Nanobody variants against the SET domain of SETD7

The target was the SET domain of the histone-lysine N-methyltransferase SETD7 from Halocynthia roretzi.

Target sequence: ELVYAAPSKIPNAGEGLYAKCDVDQDTVMAFYNGVRLKQDEVENRDWSQNSNTISLTDDIAIDVPEEYVSTDNYCASLGHKVNHSFDPNCRYDIYQHPRFGFIKCVRTIRGVSEGDELTVHYT

Starting nanobody, numbered sequentially along the chain: EVQLVESGGGLVKPGGSLRLSCAASGFTLSDYTMAWFRQAPGKEREFVSAISEYGTILYADSVKGRFTISRDNAKNSLYLQMNSLRAEDTAVYYCAADFSDDHGGYPGFRWVWGQGTLVTVSS

Predicted starting complex, target first:
């Protein structure tokens, strides 16, 4: 396990995800997995429910339901804990998981030191 | 105008090969995750292969070892080399680009799709 959750250094961001050790570029640090939903369902529901939702295809989104957002309740996938930066050290990328199939992950775009907060550029 | 145009589909005998092409216009193909999907009659559209803007390549288990995705940035084109074709590979094949917004409260979960090209594998 290469990451841990802790209060973010980013103002008003809540928890963030941090490197447990030094890692090289292109290292998969976390998975973004959850319940698969139809894009229509995501569009038609209260948008406050979409804080931890990321697109997989034009038909399917991956969602982390609110009851699983806290690391106290769900630790199988931590990709939703990664915060935004305009100078990120990670990206969301595609991943073929042996059990979950086609998902997204958090992958480093440069070397990252132990204790660094992991960030991605939200588009 | 963003557009994807597939070509190269056709009728081929089992064991044969085809090369699909996808010409992109209105955007730089290498800046986006690009994918091939397919849809057989009466079935849901399914993932075939993807190449991310970072060079990550994925294949569905059913095509691994037989299909090769590639891109040519100078021609702004995506390719799918399909070898050892089987009857179950018969489908309309779609090129797609992942224009989805990342993580956030208002998902722009938008893939751009081509019109599709029919591949028929039959004796």
């Amino acid at each position: 396990e290469l990451v841990y959750a802790a209060p973010s250094k980013i103002p008003n961001a809540g928890e963030g995800l941090y490197a447990k050790c030094d890692v090289d570029q292109d290292t998969v640090m976390a998975f973004y997995n959850g319940v698969r939903l139809k894009q229509d369902e995501v569009e038609n529901r209260d948008w406050s429910q979409n804080s931890n939702t990321i697109s997989l295809t034009d038909d399917i989104a991956i969602d982390v339901p609110e009851e699983y957002v806290s690391t106290d309740n769900y630790c199988a996938s931590l990709g939703h804990k990664v915060n935004h930066s305009f100078d990120p050290n990670c990206r969301y990328d595609i991943y073929q998981h042996p059990r979950f199939g086609f998902i997204k992950c958090v992958r480093t775009i440069r070397g990252v030191s132990e204790g660094d907060e992991l960030t991605v550029h939200y588009t | 105008e963003v557009q994807l145009v597939e070509s190269g589909g056709g009728l081929v005998k089992p064991g044969g090969s085809l090369r699909l092409s996808c010409a992109a216009s209105g955007f730089t193909l290498s800046d986006y995750t690009m994918a091939w999907f397919r849809q057989a009659p009466g079935k849901e559209r399914e993932f075939v292969s993807a190449i991310s803007e970072y060079g990550t390549i994925l294949y569905a288990d059913s095509v691994k070892g037989r299909f090769t995705i590639s891109r040519d940035n100078a021609k702004n084109s995506l390719y799918l080399q399909m070898n050892s074709l089987r009857a179950e590979d018969t489908a309309v094949y779609y090129c797609a680009a992942d224009f989805s917004d990342d993580h956030g409260g208002y998902p722009g979960f938008r893939w751009v799709w081509g019109q599709g090209t029919l591949v028929t594998v039959s004796s």

All structures and binding effects described here were computed, not measured.

Candidate 1. T56Y replaced a small polar residue in CDR2 with a large aromatic one. The starting nanobody could not be placed reliably on the target, so the contacts of T56 were unknown. Predicted affinity decreased, and the start remained the running best. The variant also lacked a dependable binding mode, leaving no contacts to explain the loss.

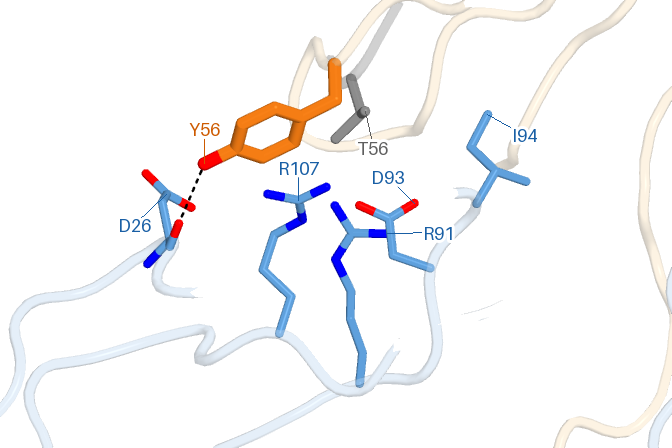
T56Y is shown near target D93, I94 and R107, with the old side chain in gray, the new one in orange and target residues in blue. These views use one predicted model apiece and draw its polar contacts as dashes; the description keeps to bonds found in a majority of the models.

Candidate 2. L58V shortened a hydrophobic CDR2 side chain whose partners were likewise unknown. The mutation was predicted to improve binding and was carried forward. The nanobody now took up a defined position, with V58 resting against target I94, Y95, Q96 and F102. A compact, beta-branched valine probably fitted this largely hydrophobic patch better than the longer leucine.

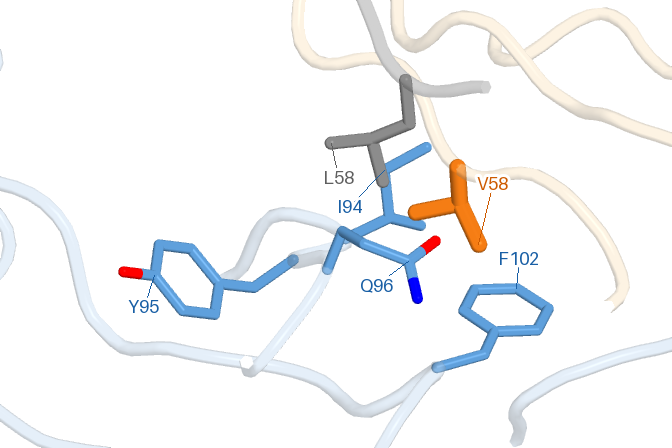
L58V is shown with target I94, Y95, Q96 and F102.

Candidate 3. H103N changed a CDR3 histidine that hydrogen-bonded to the backbone of target T53 and lay against target Y122. Predicted affinity fell, so histidine stayed. N103 still touched Y122 but lacked the hydrogen bond, and the nanobody shifted. Although some new packing appeared, framework E44 and R45 lost their salt bridges to target K38 and D58, which may have outweighed it.

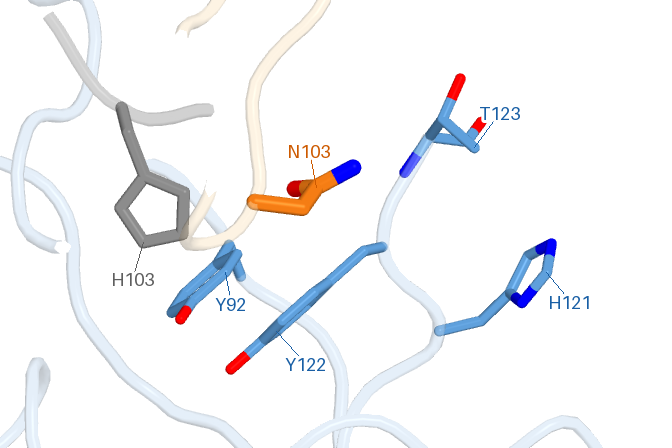
H103N is shown near target Y92, Y122 and T123, with the old binder laid onto the new pose.

Candidate 4. S52D/D102R/G104R altered the charge of both CDR2 and CDR3. Binder S52 had hydrogen-bonded to target D93 and touched I94. Binder D102 had contacted target S55, Y92 and T123, and the backbone of G104 had bonded to target S55. The combination was predicted to impair binding severely and was dropped. No reliable complex emerged. An aspartate beside target D93 could have been repelled, but the effects of the three mutations could not be separated.

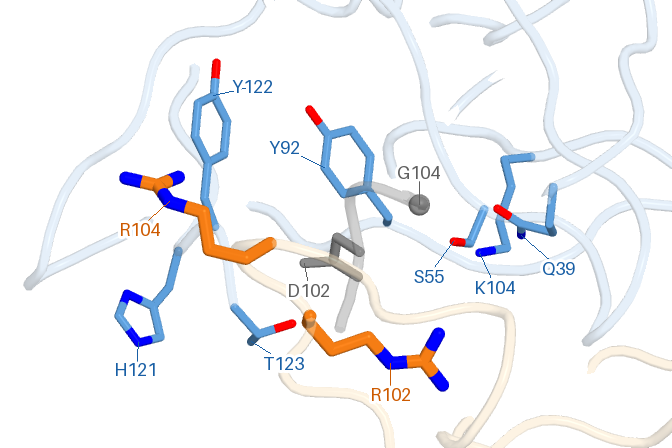
D102R and G104R are shown near target S55, Y92 and T123, with the variant laid onto the earlier design's pose.

Candidate 5. G104R was tested alone, at the CDR3 glycine whose backbone bonded to target S55. Predicted affinity increased, making L58V/G104R the running best. The arginine lay against target Y32, H80 and Y122, and hydrogen-bonded to Y122 and the backbones of H80 and V82. Nearby contacts rearranged: binder E53 gained a salt bridge to target R91, while binder D102 lost hydrogen bonds to target S55 and T123. Arginine apparently reached a site rich in aromatic rings and hydrogen-bond acceptors that glycine could not use, a benefit hidden by its companions in candidate 4.

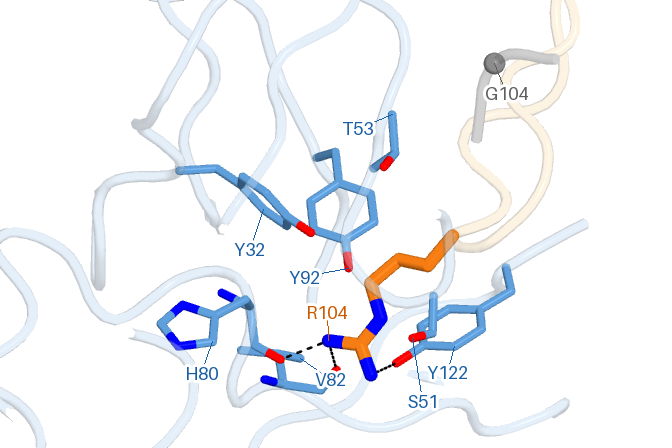
G104R is shown with target Y32, H80, V82 and Y122, with the old binder superposed on the new pose.

Candidate 6. T33F/T56E/G105H enlarged a residue in each CDR. Binder T33 had only grazed target I94, whereas T56 had leaned on it and hydrogen-bonded to target D93 and R107. Binder G105 had paired backbone to backbone with target N50 and T53. Predicted affinity dropped sharply, and none of the mutations was kept. The variant had no trustworthy placement. Repulsion between E56 and target D93, or crowding where glycine had been, were plausible but unproven causes.

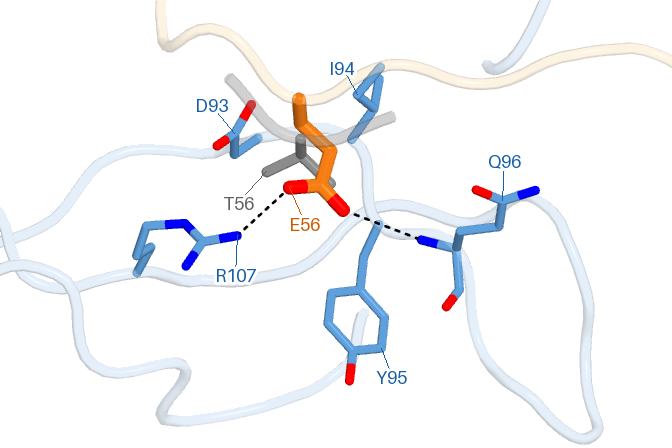
T56E is shown near target D93, I94 and R107.

Candidate 7. D102R/H103Y/P107G lay entirely in CDR3. In the running best, D102 formed salt bridges with target R91 and K104, H103 contacted target Y122 and T123, and P107 nestled against target V42, T53, I54 and S55. The set was predicted to impair binding and was discarded. Y103 preserved a backbone hydrogen bond to Y122, but R102 made only glancing contacts and G107 no lasting ones. Losing the salt bridges, the proline's packing or both probably accounted for the decline.

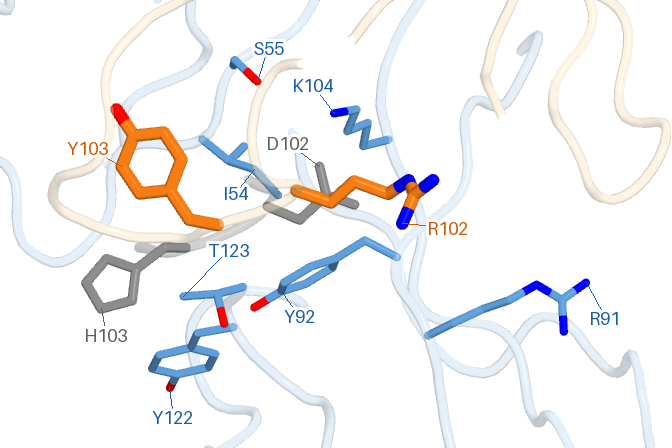
D102R and H103Y are shown with target R91, K104, Y122 and T123.

Candidate 8. V58L/D102L/R104G restored two starting residues and made binder position 102 hydrophobic. V58 had covered the target patch around I94, D102 had paired with target R91 and K104, and binder R104 had occupied the site at target Y32, H80 and Y122. Predicted affinity decreased greatly, and the running best stood. The complex could no longer be modelled with confidence. Undoing two favorable mutations could have been enough, so this said little about D102L itself.

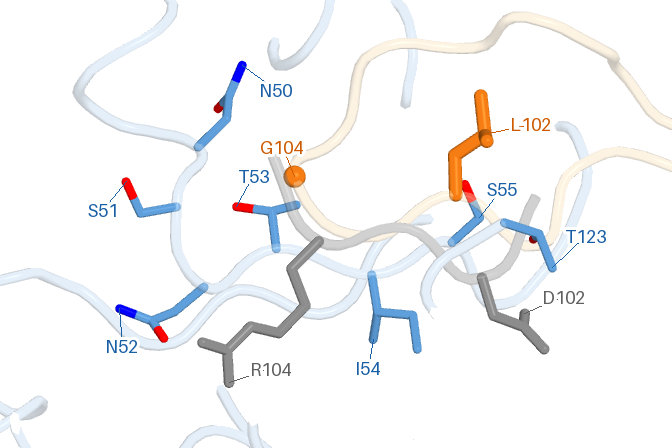
R104G and D102L are shown near target T53, I54, S55 and T123.

Candidate 9. R104L replaced the CDR3 arginine that engaged target Y32, H80, V82 and Y122. It was predicted to weaken binding substantially, and arginine was retained. L104 made only a backbone hydrogen bond with target T53. The nanobody moved, losing the salt bridges from its R45 and E53 to target D58 and R91. Hydrophobic bulk seemed a poor substitute for arginine's reach and hydrogen-bond donors.

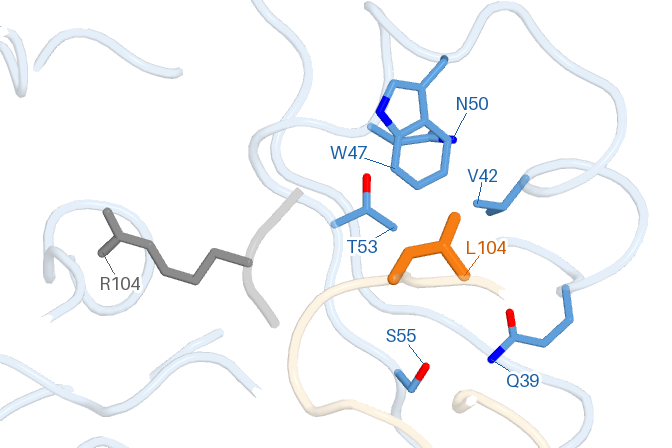
R104L is shown near target N50, T53 and S55, with the old binder overlaid on the new pose.

Candidate 10. D102K reversed the charge of the CDR3 aspartate that paired with target R91 and K104 and touched Y92. Predicted affinity fell steeply, so aspartate stayed. The lysine merely brushed target Y122 and T123, and binder E53, T56 and Y59 also lost polar contacts. This single mutation suggested that the basic target patch favored an acidic partner, consistent with the losses of the candidates containing D102R or D102L.

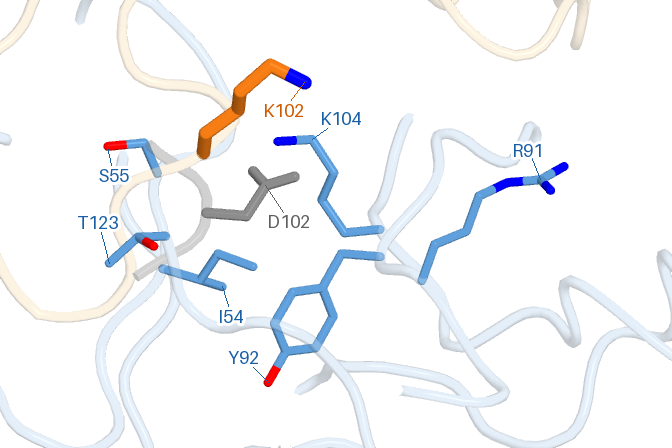
D102K is shown with target R91, Y92 and K104.

Candidate 11. D102R/H103R/P107G put two arginines and a glycine into CDR3. It replaced the aspartate bridging target R91 and K104, the histidine beside target Y122 and T123, and the proline against target V42 and T53 to S55. Predicted affinity decreased, leaving the running best unchanged. R103 kept the histidine's contacts, but R102 sat near the similarly charged target R91 and G107 had no stable partner. Positions 102 and 107 were therefore the likelier sources of the loss, though neither was isolated.

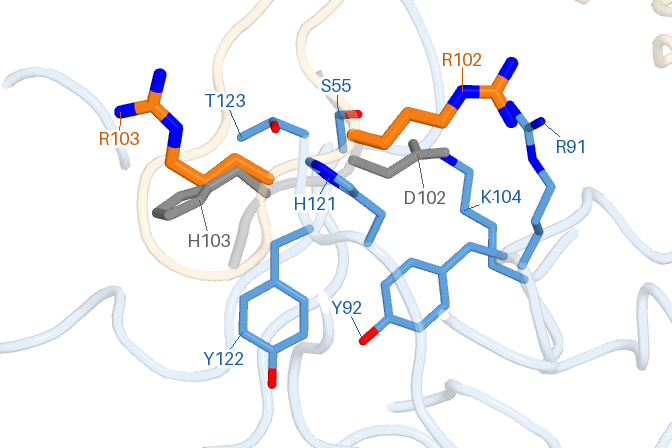
D102R and H103R are shown near target R91, K104, Y122 and T123.

Candidate 12. I51L/E53K/H103N combined two CDR2 mutations with one in CDR3. Binder I51 had scarcely reached target I94, E53 had formed a salt bridge with target R91, and H103 had rested on target Y122 and T123, with a backbone bond to Y122. The set was predicted to improve binding and became the running best. L51 remained peripheral, K53 had no persistent contact, and N103 hydrogen-bonded to T123. Binder F109 gained contact with target A61, while D102 left target Y92. These contacts did not clearly explain the gain, and no single mutation could be credited. H103N had been unfavorable alone in candidate 3, so either its effect depended on context or its companions compensated.

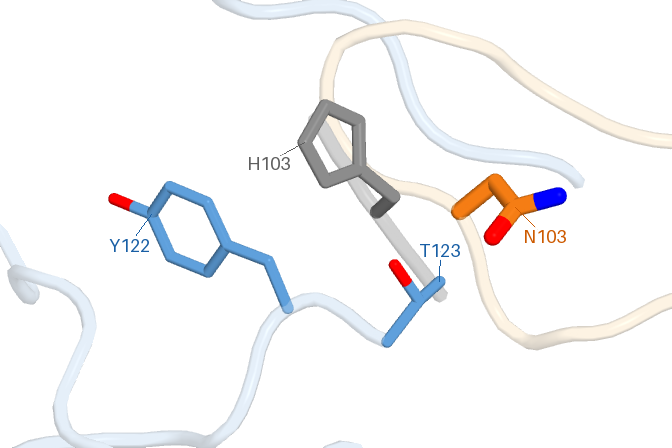
H103N is shown with target Y122 and T123.

Candidate 13. V58M lengthened the CDR2 side chain seated on target I94, Y95, Q96 and F102. A large decrease in predicted affinity followed, and valine was kept. As with leucine here, no convincing binding mode was found. The patch appeared to select for size and shape as well as hydrophobicity.

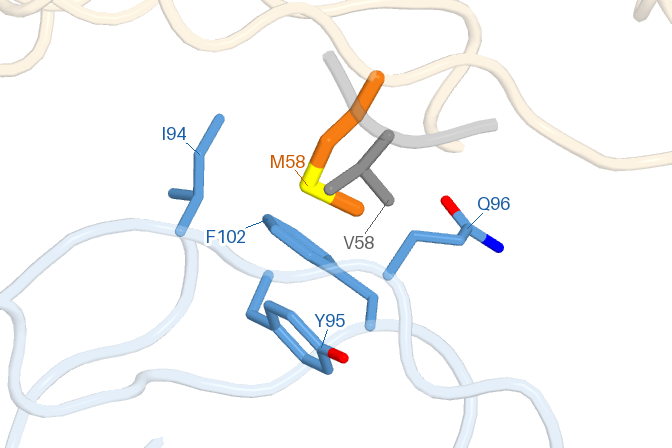
V58M is shown with target I94, Y95, Q96 and F102.

Candidate 14. Y54D put an acid in place of the CDR2 tyrosine that lay across target R91 and D93. It was predicted to impair binding and was not adopted. D54 gained a salt bridge with R91 but also approached the negative D93, and binder Y59 lost its backbone bond to target Q96. A neutral ring probably suited this mixed-charge surface better than an acid attracted by one neighbor and repelled by the other.

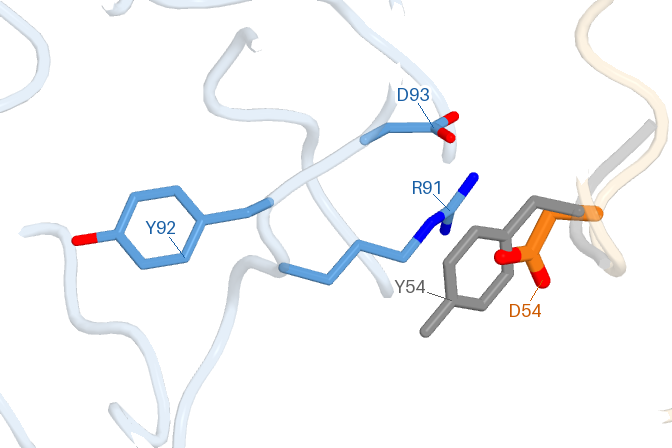
Y54D is shown with target R91, Y92 and D93.

Candidate 15. F109L removed a CDR3 aromatic ring that spanned target Q39, V42 and D58 to A61. Predicted affinity decreased markedly, so phenylalanine remained. L109 held no consistent contact, and despite some gains elsewhere, binder E44 lost its salt bridge to target K38. Leucine probably lacked the broad, flat surface needed to cover this patch.

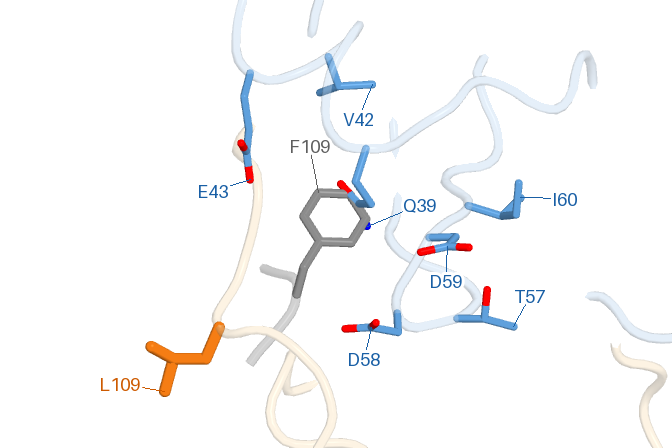
F109L is shown near target Q39, V42, D58, D59 and I60.

The best design overall was candidate 12, which carried I51L/E53K/L58V/H103N/G104R relative to the start. Its predicted binding was far better than the start's, and its interface was modelled with moderate confidence.

Final sequence: EVQLVESGGGLVKPGGSLRLSCAASGFTLSDYTMAWFRQAPGKEREFVSALSKYGTIVYADSVKGRFTISRDNAKNSLYLQMNSLRAEDTAVYYCAADFSDDNRGYPGFRWVWGQGTLVTVSS

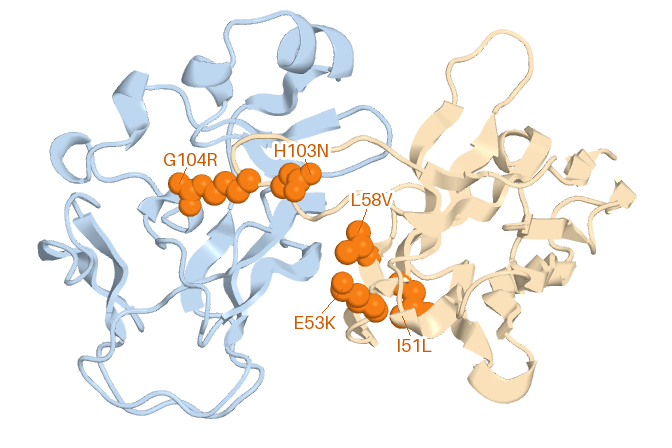
The whole final complex is shown with the target in pale blue, the binder in pale orange and side chains that differ from the start as orange spheres.

The predictions favored a binder that gripped this target mainly through CDR3 and CDR2. In CDR3, they preferred arginine at 104 to reach target Y32, H80 and Y122, aspartate at 102 facing target K104, and phenylalanine at 109 across the patch around target V42 and I60. Binder G105 and P107 supplied backbone pairing and packing, though they were changed only in combinations. In CDR2, the predictions favored a compact valine at 58 and a neutral tyrosine at 54, with the small hydroxyl side chains of S52 and T56 bonding to target D93. Framework E44 and R45 added salt bridges to target K38 and D58. The changes to avoid in the binder, as modelled, were longer side chains at 58, positive charge at 102, an acid close to target D93, and smaller residues at 104 or 109.